# Editing a minibinder against an OB-fold protein

The target is an OB-fold nucleic acid binding domain-containing protein from Pseudomonadota.

Target sequence: MKKKIFTGLVLLSLFSMPGFAHHSGAMFDYSQLIEVTGVVKQFQYTNPHSWLIVDVTNEDGSVTTWGFEAEGPSSLMRAGIRRGDLPPGTPITIRGNPISDGRPAAAWFDAVINGETMNPGNGFAINPADE

Starting binder: MLDPEENWSPVEKELWAQAQKDAGGDAELAENAFSYVQVKAKKKPLSDDELRKKYRLAMAEYKEFKAAQ

Structure prediction before any mutation:
Amino acid sequence: MKKKIFTGLVLLSLFSMPGFAHHSGAMFDYSQLIEVTGVVKQFQYTNPHSWLIVDVTNEDGSVTTWGFEAEGPSSLMRAGIRRGDLPPGTPITIRGNPISDGRPAAAWFDAVINGETMNPGNGFAINPADE
Amino acid sequence: MLDPEENWSPVEKELWAQAQKDAGGDAELAENAFSYVQVKAKKKPLSDDELRKKYRLAMAEYKEFKAAQ
Repeated sequence: MKKKIFTGLVLLSLFSMPGFAHHSGAMFDYSQLIEVTGVVKQFQYTNPHSWLIVDVTNEDGSVTTWGFEAEGPSSLMRAGIRRGDLPPGTPITIRGNPISDGRPAAAWFDAVINGETMNPGNGFAINPADE
Repeated sequence: MLDPEENWSPVEKELWAQAQKDAGGDAELAENAFSYVQVKAKKKPLSDDELRKKYRLAMAEYKEFKAAQ
């Protein structure tokens, strides 16, 4: 009953969002702020949440693909972030609150691109040092 | 919209009027395109023409996004 309903909801979520599906069952660890440096693979500028996909080359040469979640395009545009600001291939240093289950995903706090700081804002992610 | 209207520069007042006209009554579209420009203006010094160009890109892009919804 409860387990079956929860399982059905998870399957529907995975079906509707390829790759970095909505993490409705997982919580961001707001006590942590992680930072990665890599290259934008894709900026999914979508409702209800956008995803900035970043390829990070590890020390051994392998690539880890990170997903940084933000609110939707309206919120991002109001924060000075349009789809065309983050084309594939853009070098990026990005910070966020990591997902608690250890997957390479985080709530997007800020990023530096060509010396400009971009911050989605609106309390979706936090810097625990600023509380 | 980051600042109260009384603190807007002349180019910001111009672009807000333009945004309302270009948006044709869509308040979200006008506000989003205008706020994008205000944020960019706070990040670094930009000329009025650079701000106008950024406004045009933001307005066109967000119109296209909304039309595709």

All structures and binding outcomes here are computed predictions, not measurements.

## 1. K43Y and F65N

The predicted interaction between the target and the K43Y/F65N mutant suffered badly against the reference, the starting binder. Lys43, in binder helix 2, had hydrogen-bonded to the target's Thr117 backbone, and Phe65, in helix 3, had rested on its Pro73. The mutant could not be placed reliably, leaving either edit suspect.

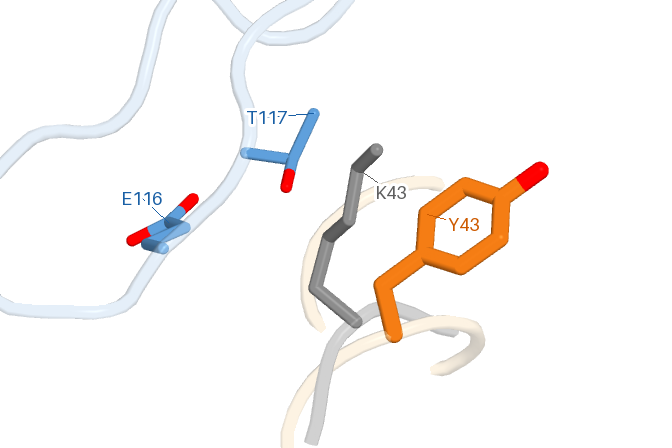
K43Y overlaid on the reference pose near Glu116 and Thr117, with the old side chain gray, the new orange and target residues blue. Each close-up shows one of several predicted models, with close polar atoms joined by dashes; only those that persist from model to model count as bonds in the text.

## 2. A58T and F65L

Following A58T and F65L, the modelled complex was far less stable. Ala58, in binder helix 3, had only grazed the target's Met77 and Arg82. No dependable pose emerged, so crowding by threonine and loss of the ring against target Pro73 remained guesses.

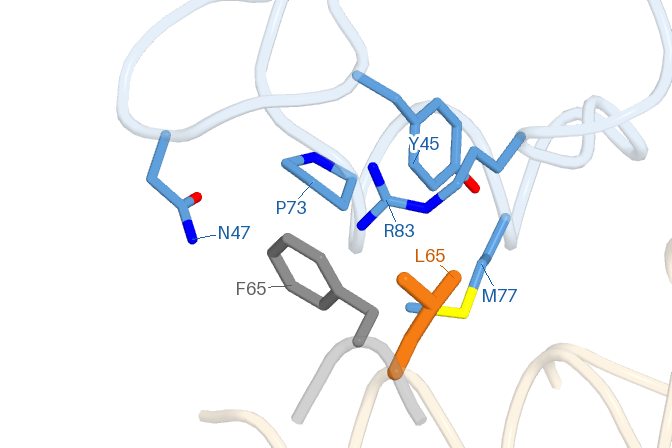
F65L with target Tyr45, Pro73, Met77 and Arg83.

## 3. K43G and F65I

Introducing K43G and F65I gave looser predicted binding. Ile65 nestled against the target's Tyr45, Pro73, Met77 and Arg83, and binder Glu64 gained a salt bridge to Arg83. However, Gly43 lost the bond to target Thr117, binder Asn32 let go of Arg78, and binder Tyr36 left Met77 and Ile81. Helix 3's gains apparently could not offset helix 2's losses.

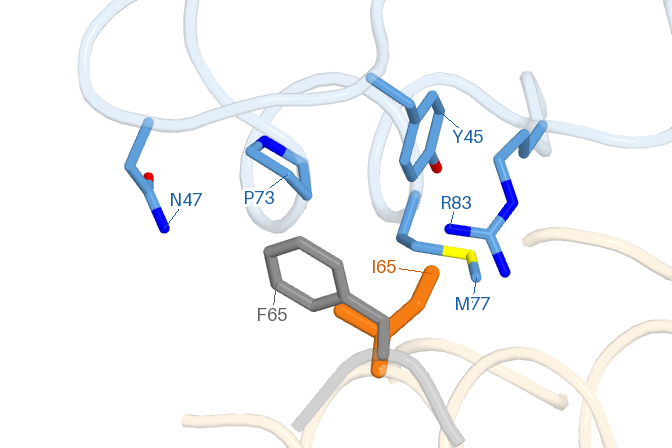
F65I with target Tyr45, Pro73, Met77 and Arg83.

## 4. N32D and Y62E

For N32D with Y62E, the predicted outcome was a gain of affinity. In binder helix 2, Asp32 kept asparagine's contacts with target Ser74 and Met77 while turning the hydrogen bond to Arg78 into a salt bridge. In helix 3, Tyr62 had covered target Pro73, Ser74 and Met77; Glu62 retained Met77 and hydrogen-bonded to Tyr45.

Binder Phe65 also reached Tyr45, while binder Glu28 lost its bond to Ser74. Both carboxylates had found suitable partners, which probably explained the gain, though neither was tested alone. This mutant became the reference.

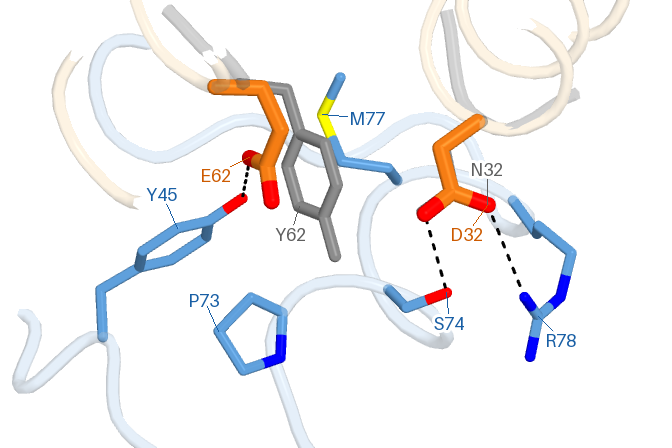
N32D and Y62E with target Tyr45, Ser74, Met77 and Arg78.

## 5. A58Q and F65E

A58Q with F65E appeared highly detrimental to predicted binding, and the pose was uncertain. Glutamine added bulk near the target's Met77 and Arg82, while glutamate put a charge where Phe65 had lain on target Tyr45 and Pro73. Either could have disrupted packing.

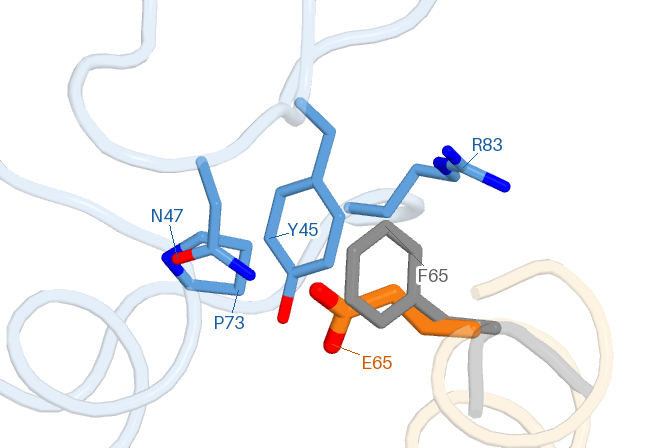
F65E overlaid on the reference pose near target Tyr45 and Pro73.

## 6. K40Y and F65H

The modelled interaction suffered heavily in the K40Y/F65H mutant, which had no trustworthy pose. Lys40, in binder helix 2, had bonded to the target's Gly80 backbone and formed salt bridges with its Asp85 and Glu116. Tyrosine could not supply that charge, and histidine offered target Tyr45 and Pro73 a more polar ring.

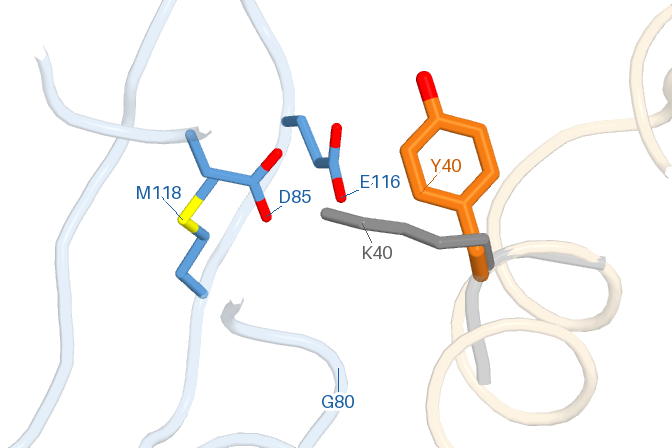
K40Y overlaid on the reference pose near target Gly80, Asp85 and Glu116.

## 7. A33S and L57K

Following A33S and L57K, the computed complex was much less stable and its pose unresolved. Ala33, in binder helix 2, had merely brushed target Met77, whereas Leu57, in helix 3, had leaned on target Arg82. Lysine may have repelled that arginine, though serine's part was unknown.

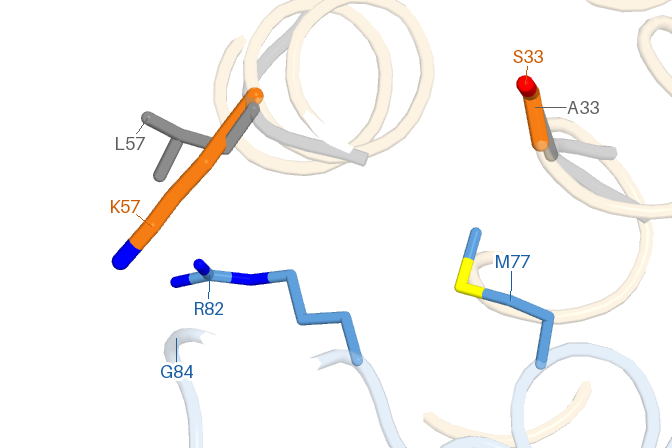
L57K and A33S overlaid on the reference pose near target Met77 and Arg82.

## 8. D32F and E62M

With D32F and E62M introduced, we saw far looser predicted binding. Phe32 still touched the target's Ser74, Met77 and Arg78, but without the hydrogen bond or salt bridge. Met62 kept target Met77 but lost the bond to Tyr45, from which binder Phe65 also withdrew. Nonpolar packing seemed a poor substitute for these polar pairings.

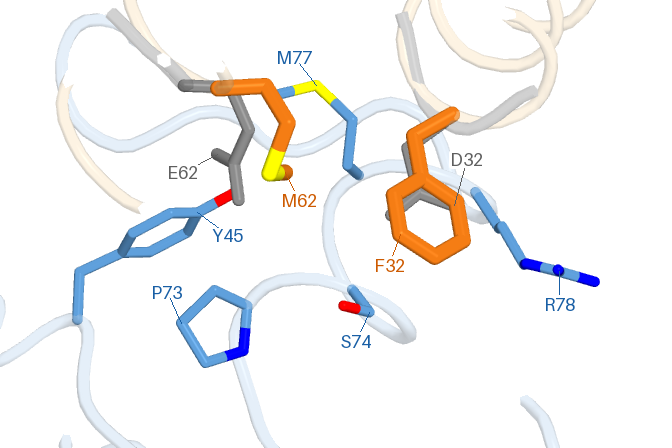
D32F and E62M with target Tyr45, Ser74, Met77 and Arg78.

## 9. L57A and F65Y

For L57A with F65Y, the prediction was a loss of affinity. Tyr65 preserved the packing on target Tyr45 and Pro73, but Ala57 hardly reached target Arg82. Binder Lys40 and Glu61 added packing on Glu116 and Arg83, respectively. Either lost cover over Arg82 or the new hydroxyl could have been responsible.

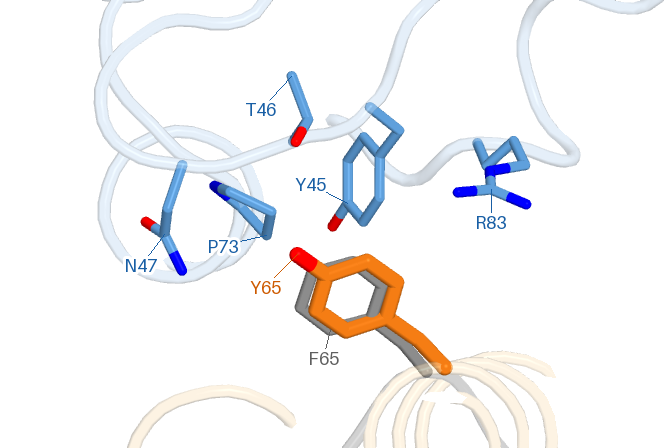
F65Y with target Tyr45, Asn47, Pro73 and Arg83.

## 10. P4D and E12L

P4D with E12L appeared beneficial to predicted binding. Neither binder position, 4 in a loop or 12 in helix 1, made lasting target contact before or after. Binder Lys43 did gain a salt bridge to target Glu116, so the effect may have been indirect, but the contacts did not show how. This mutant became the reference.

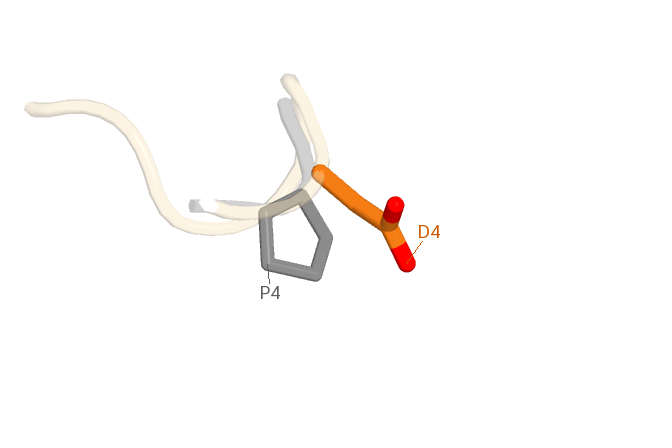
P4D, with no target residue close enough to draw.

## 11. A58S and F65V

The predicted interaction suffered greatly in the A58S/F65V mutant. Ser58 now pressed on target Met77, and Val65 still touched target Tyr45 and Pro73, but binder Glu62 lost both its hydrogen bond and its packing with Tyr45. The edits may have unsettled this end of helix 3.

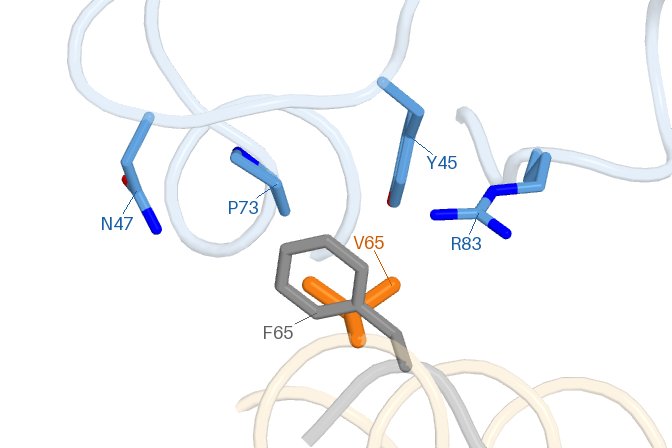
F65V with target Tyr45, Asn47, Pro73 and Arg83.

## 12. K40R and E61D

Following K40R and E61D, the modelled complex was about equally stable, and the reference stayed. Arg40 held target Gly80 and Glu116 but lost Asp85. In helix 3, Asp61 kept glutamate's salt bridge to target Arg82 and bond to the Gly84 backbone, but lost the Arg82 packing and Arg83 backbone bond. Binder Tyr36 also lost its bond to Arg82. Preserving both charges probably cushioned these losses.

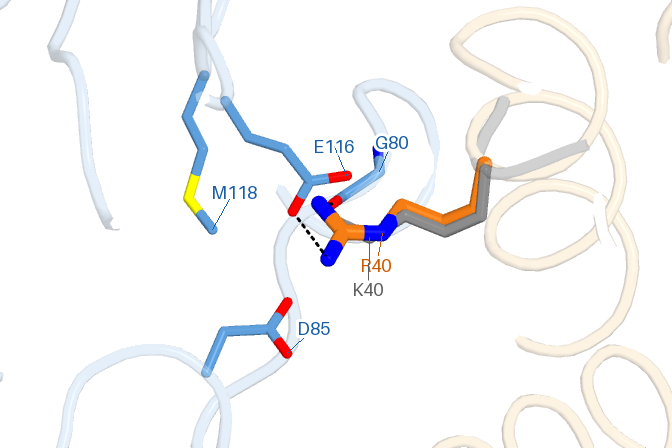
K40R with target Gly80, Asp85 and Glu116.

## 13. E61D and E62D

Introducing E61D and E62D gave much looser predicted binding, with no reliable pose. Both binder side chains kept their charge but became shorter. Since E61D had been tolerated beside K40R, Asp62 may have fallen short of target Tyr45, or the two shortenings together were too much.

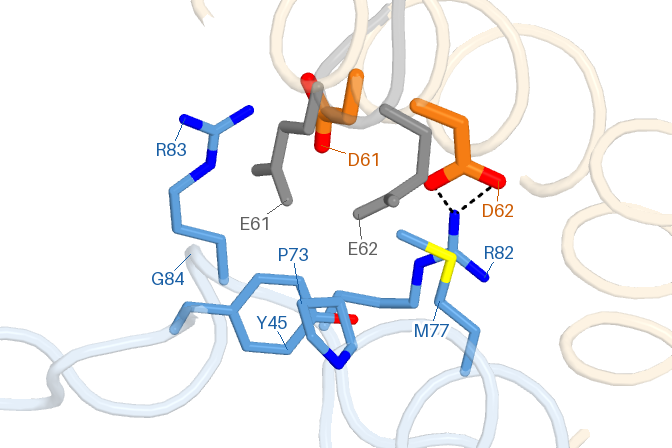
E61D and E62D with target Tyr45, Met77, Arg82 and Gly84.

## 14. D32P and E61P

For D32P with E61P, the predicted outcome was a large loss of affinity, without a credible pose. The edits removed the carboxylates paired with target Arg78 and Arg82. Proline, lacking a backbone NH, may also have distorted both contacting helices.

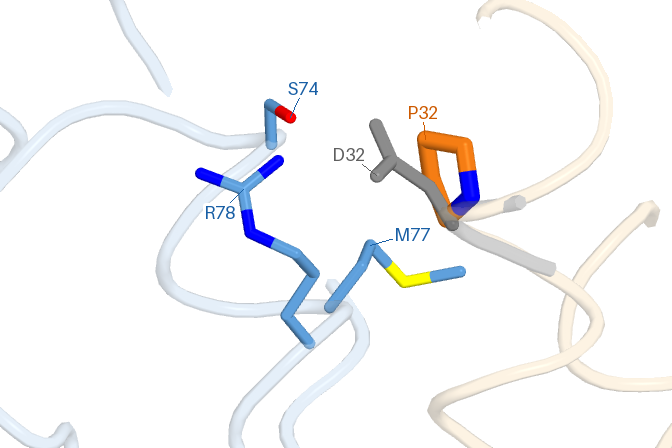
D32P overlaid on the reference pose near target Ser74, Met77 and Arg78.

## 15. K43E and F65L

K43E with F65L appeared detrimental to predicted binding. Glu43 placed a like charge beside target Glu116, lysine's former partner. Binder Lys44 took up a salt bridge to Glu116, while Lys40 lost its own. Leu65 kept target Tyr45 and Pro73, and binder Ala58 settled on Met77, but binder Glu62 lost Tyr45. Repulsion and a looser hold on Tyr45 may both have contributed.

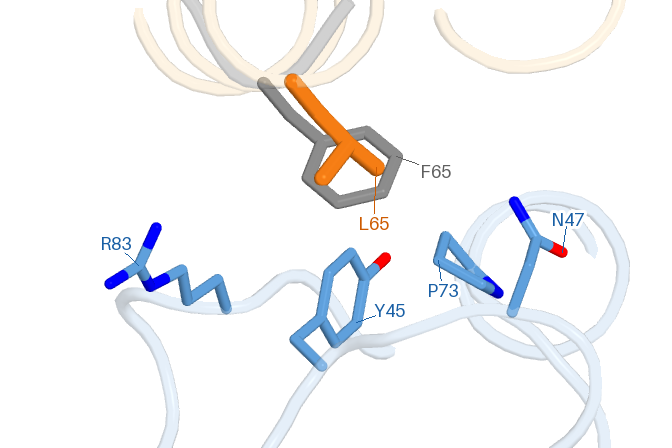
F65L with target Tyr45, Asn47, Pro73 and Arg83.

## 16. E28R and K40Y

The computed interaction suffered severely in the E28R/K40Y mutant, which could not be positioned with confidence. Glu28, in binder helix 2, had only skimmed target Ser74. Both mutants carrying K40Y had now fared badly, suggesting that target Asp85 and Glu116 needed a cation there.

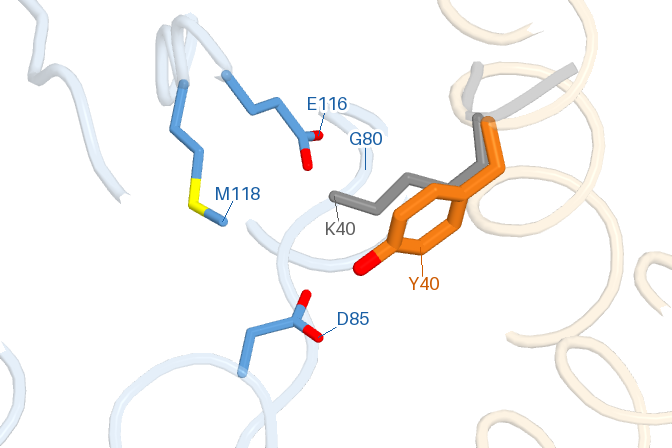
K40Y overlaid on the reference pose near target Gly80, Asp85 and Glu116.

## 17. E28S and L57I

Following E28S and L57I, predicted stability was essentially unchanged, and the reference stayed. Ser28 made no steady target contact, Ile57 only grazed target Arg82, and binder Glu61 added packing on Arg83. Close contact between position 57 and Arg82 thus seemed dispensable here.

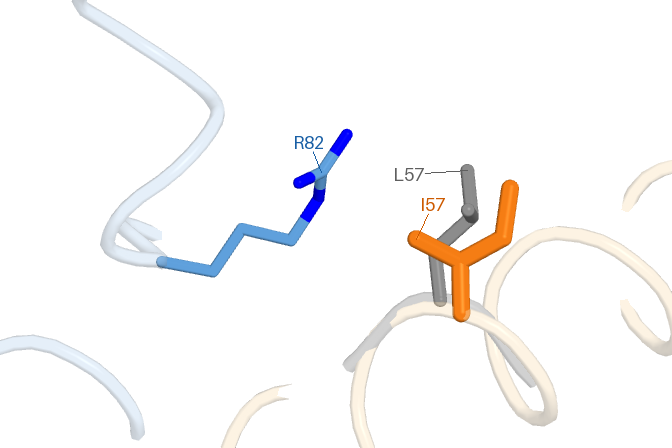
L57I beside target Arg82.

## 18. V39A and E61R

With V39A and E61R introduced, predicted binding was far looser and the pose indeterminate. Alanine trimmed the helix 2 side chain that had covered target Ala79 and Gly80. Arg61 brought positive charge toward target Arg82 and Arg83, so repulsion was plausible, though the edits could not be separated.

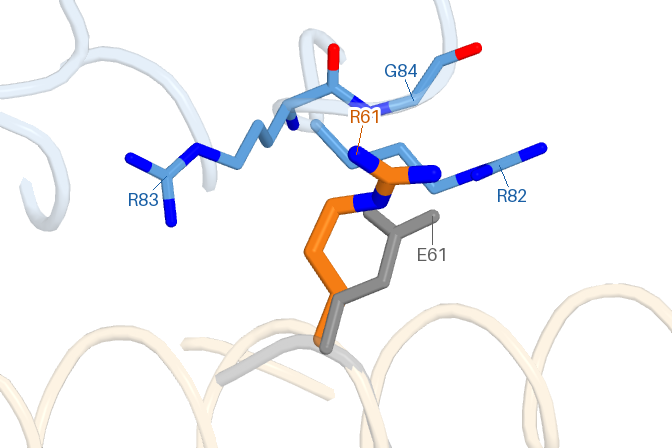
E61R overlaid on the reference pose near target Arg82, Arg83 and Gly84.

## 19. K40T and K43V

For K40T with K43V, the prediction was a steep loss of affinity, and the binder adopted a different pose. Thr40 hydrogen-bonded to target Trp51, while Val43 lay against Trp51 and Ala105 and made a backbone hydrogen bond to Arg103. The lysines, previously paired with target Asp85 and Glu116, had probably helped fix the original orientation.

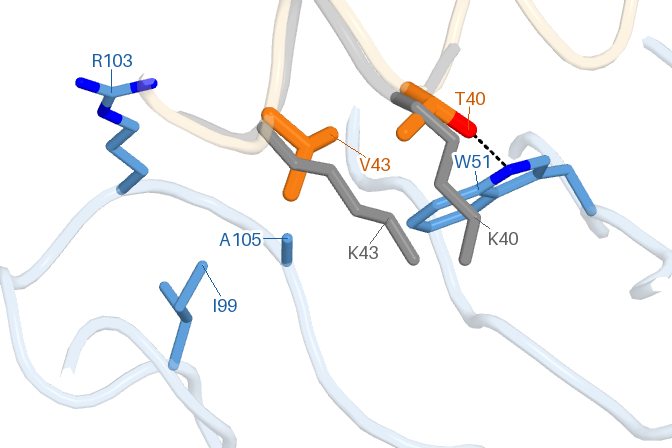
K43V and K40T near target Trp51, Arg103 and Ala105, with the old binder overlaid on the new pose.

## The final design

The best design was mutant 10, carrying P4D, E12L, N32D and Y62E. It had a confidently modelled interface and was predicted to bind far better than the starting binder.

Final binder: MLDDEENWSPVLKELWAQAQKDAGGDAELAEDAFSYVQVKAKKKPLSDDELRKKYRLAMAEEKEFKAAQ

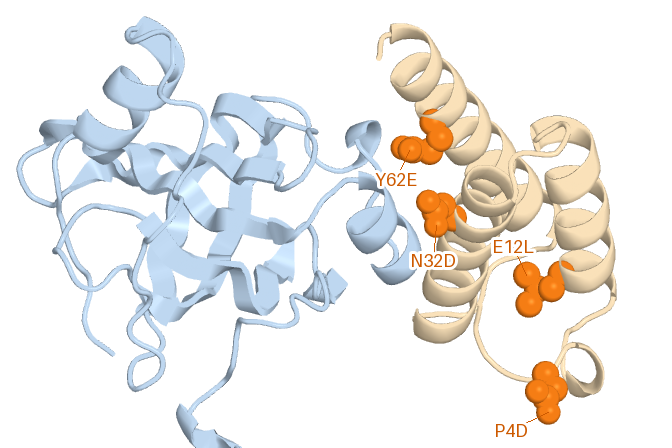
The final complex, with the target pale blue, the binder pale orange and the changed side chains as orange spheres.

## What the target wants

The predictions favored matched charges around a packed center, although paired edits make each position's preference an inference.

On binder helix 2, they favored aspartate at 32 for target Ser74 and Arg78, and cations at 40 and 43 for the Asp85 and Glu116 patch. Between these, binder Ser35 lay on Arg78, Val39 covered Ala79 and Gly80, and Tyr36 spanned Met77 and Gly80 to Arg82, hydrogen-bonding to Arg82 and Asp85. Ser35 and Tyr36 were never varied.

On helix 3, they favored a sizeable aliphatic residue at 57 and a carboxylate at 61, both near target Arg82. Position 62 did best with glutamate reaching target Tyr45, and 65 with phenylalanine against Tyr45 and Pro73. Every mutant replacing Phe65 or Ala58 was predicted to bind worse.

The predictions argued against like charges facing target Arg82 or Glu116, nonpolar replacements for the binder's carboxylates, loss of charge at 40 or 43, and prolines within the contacting helices.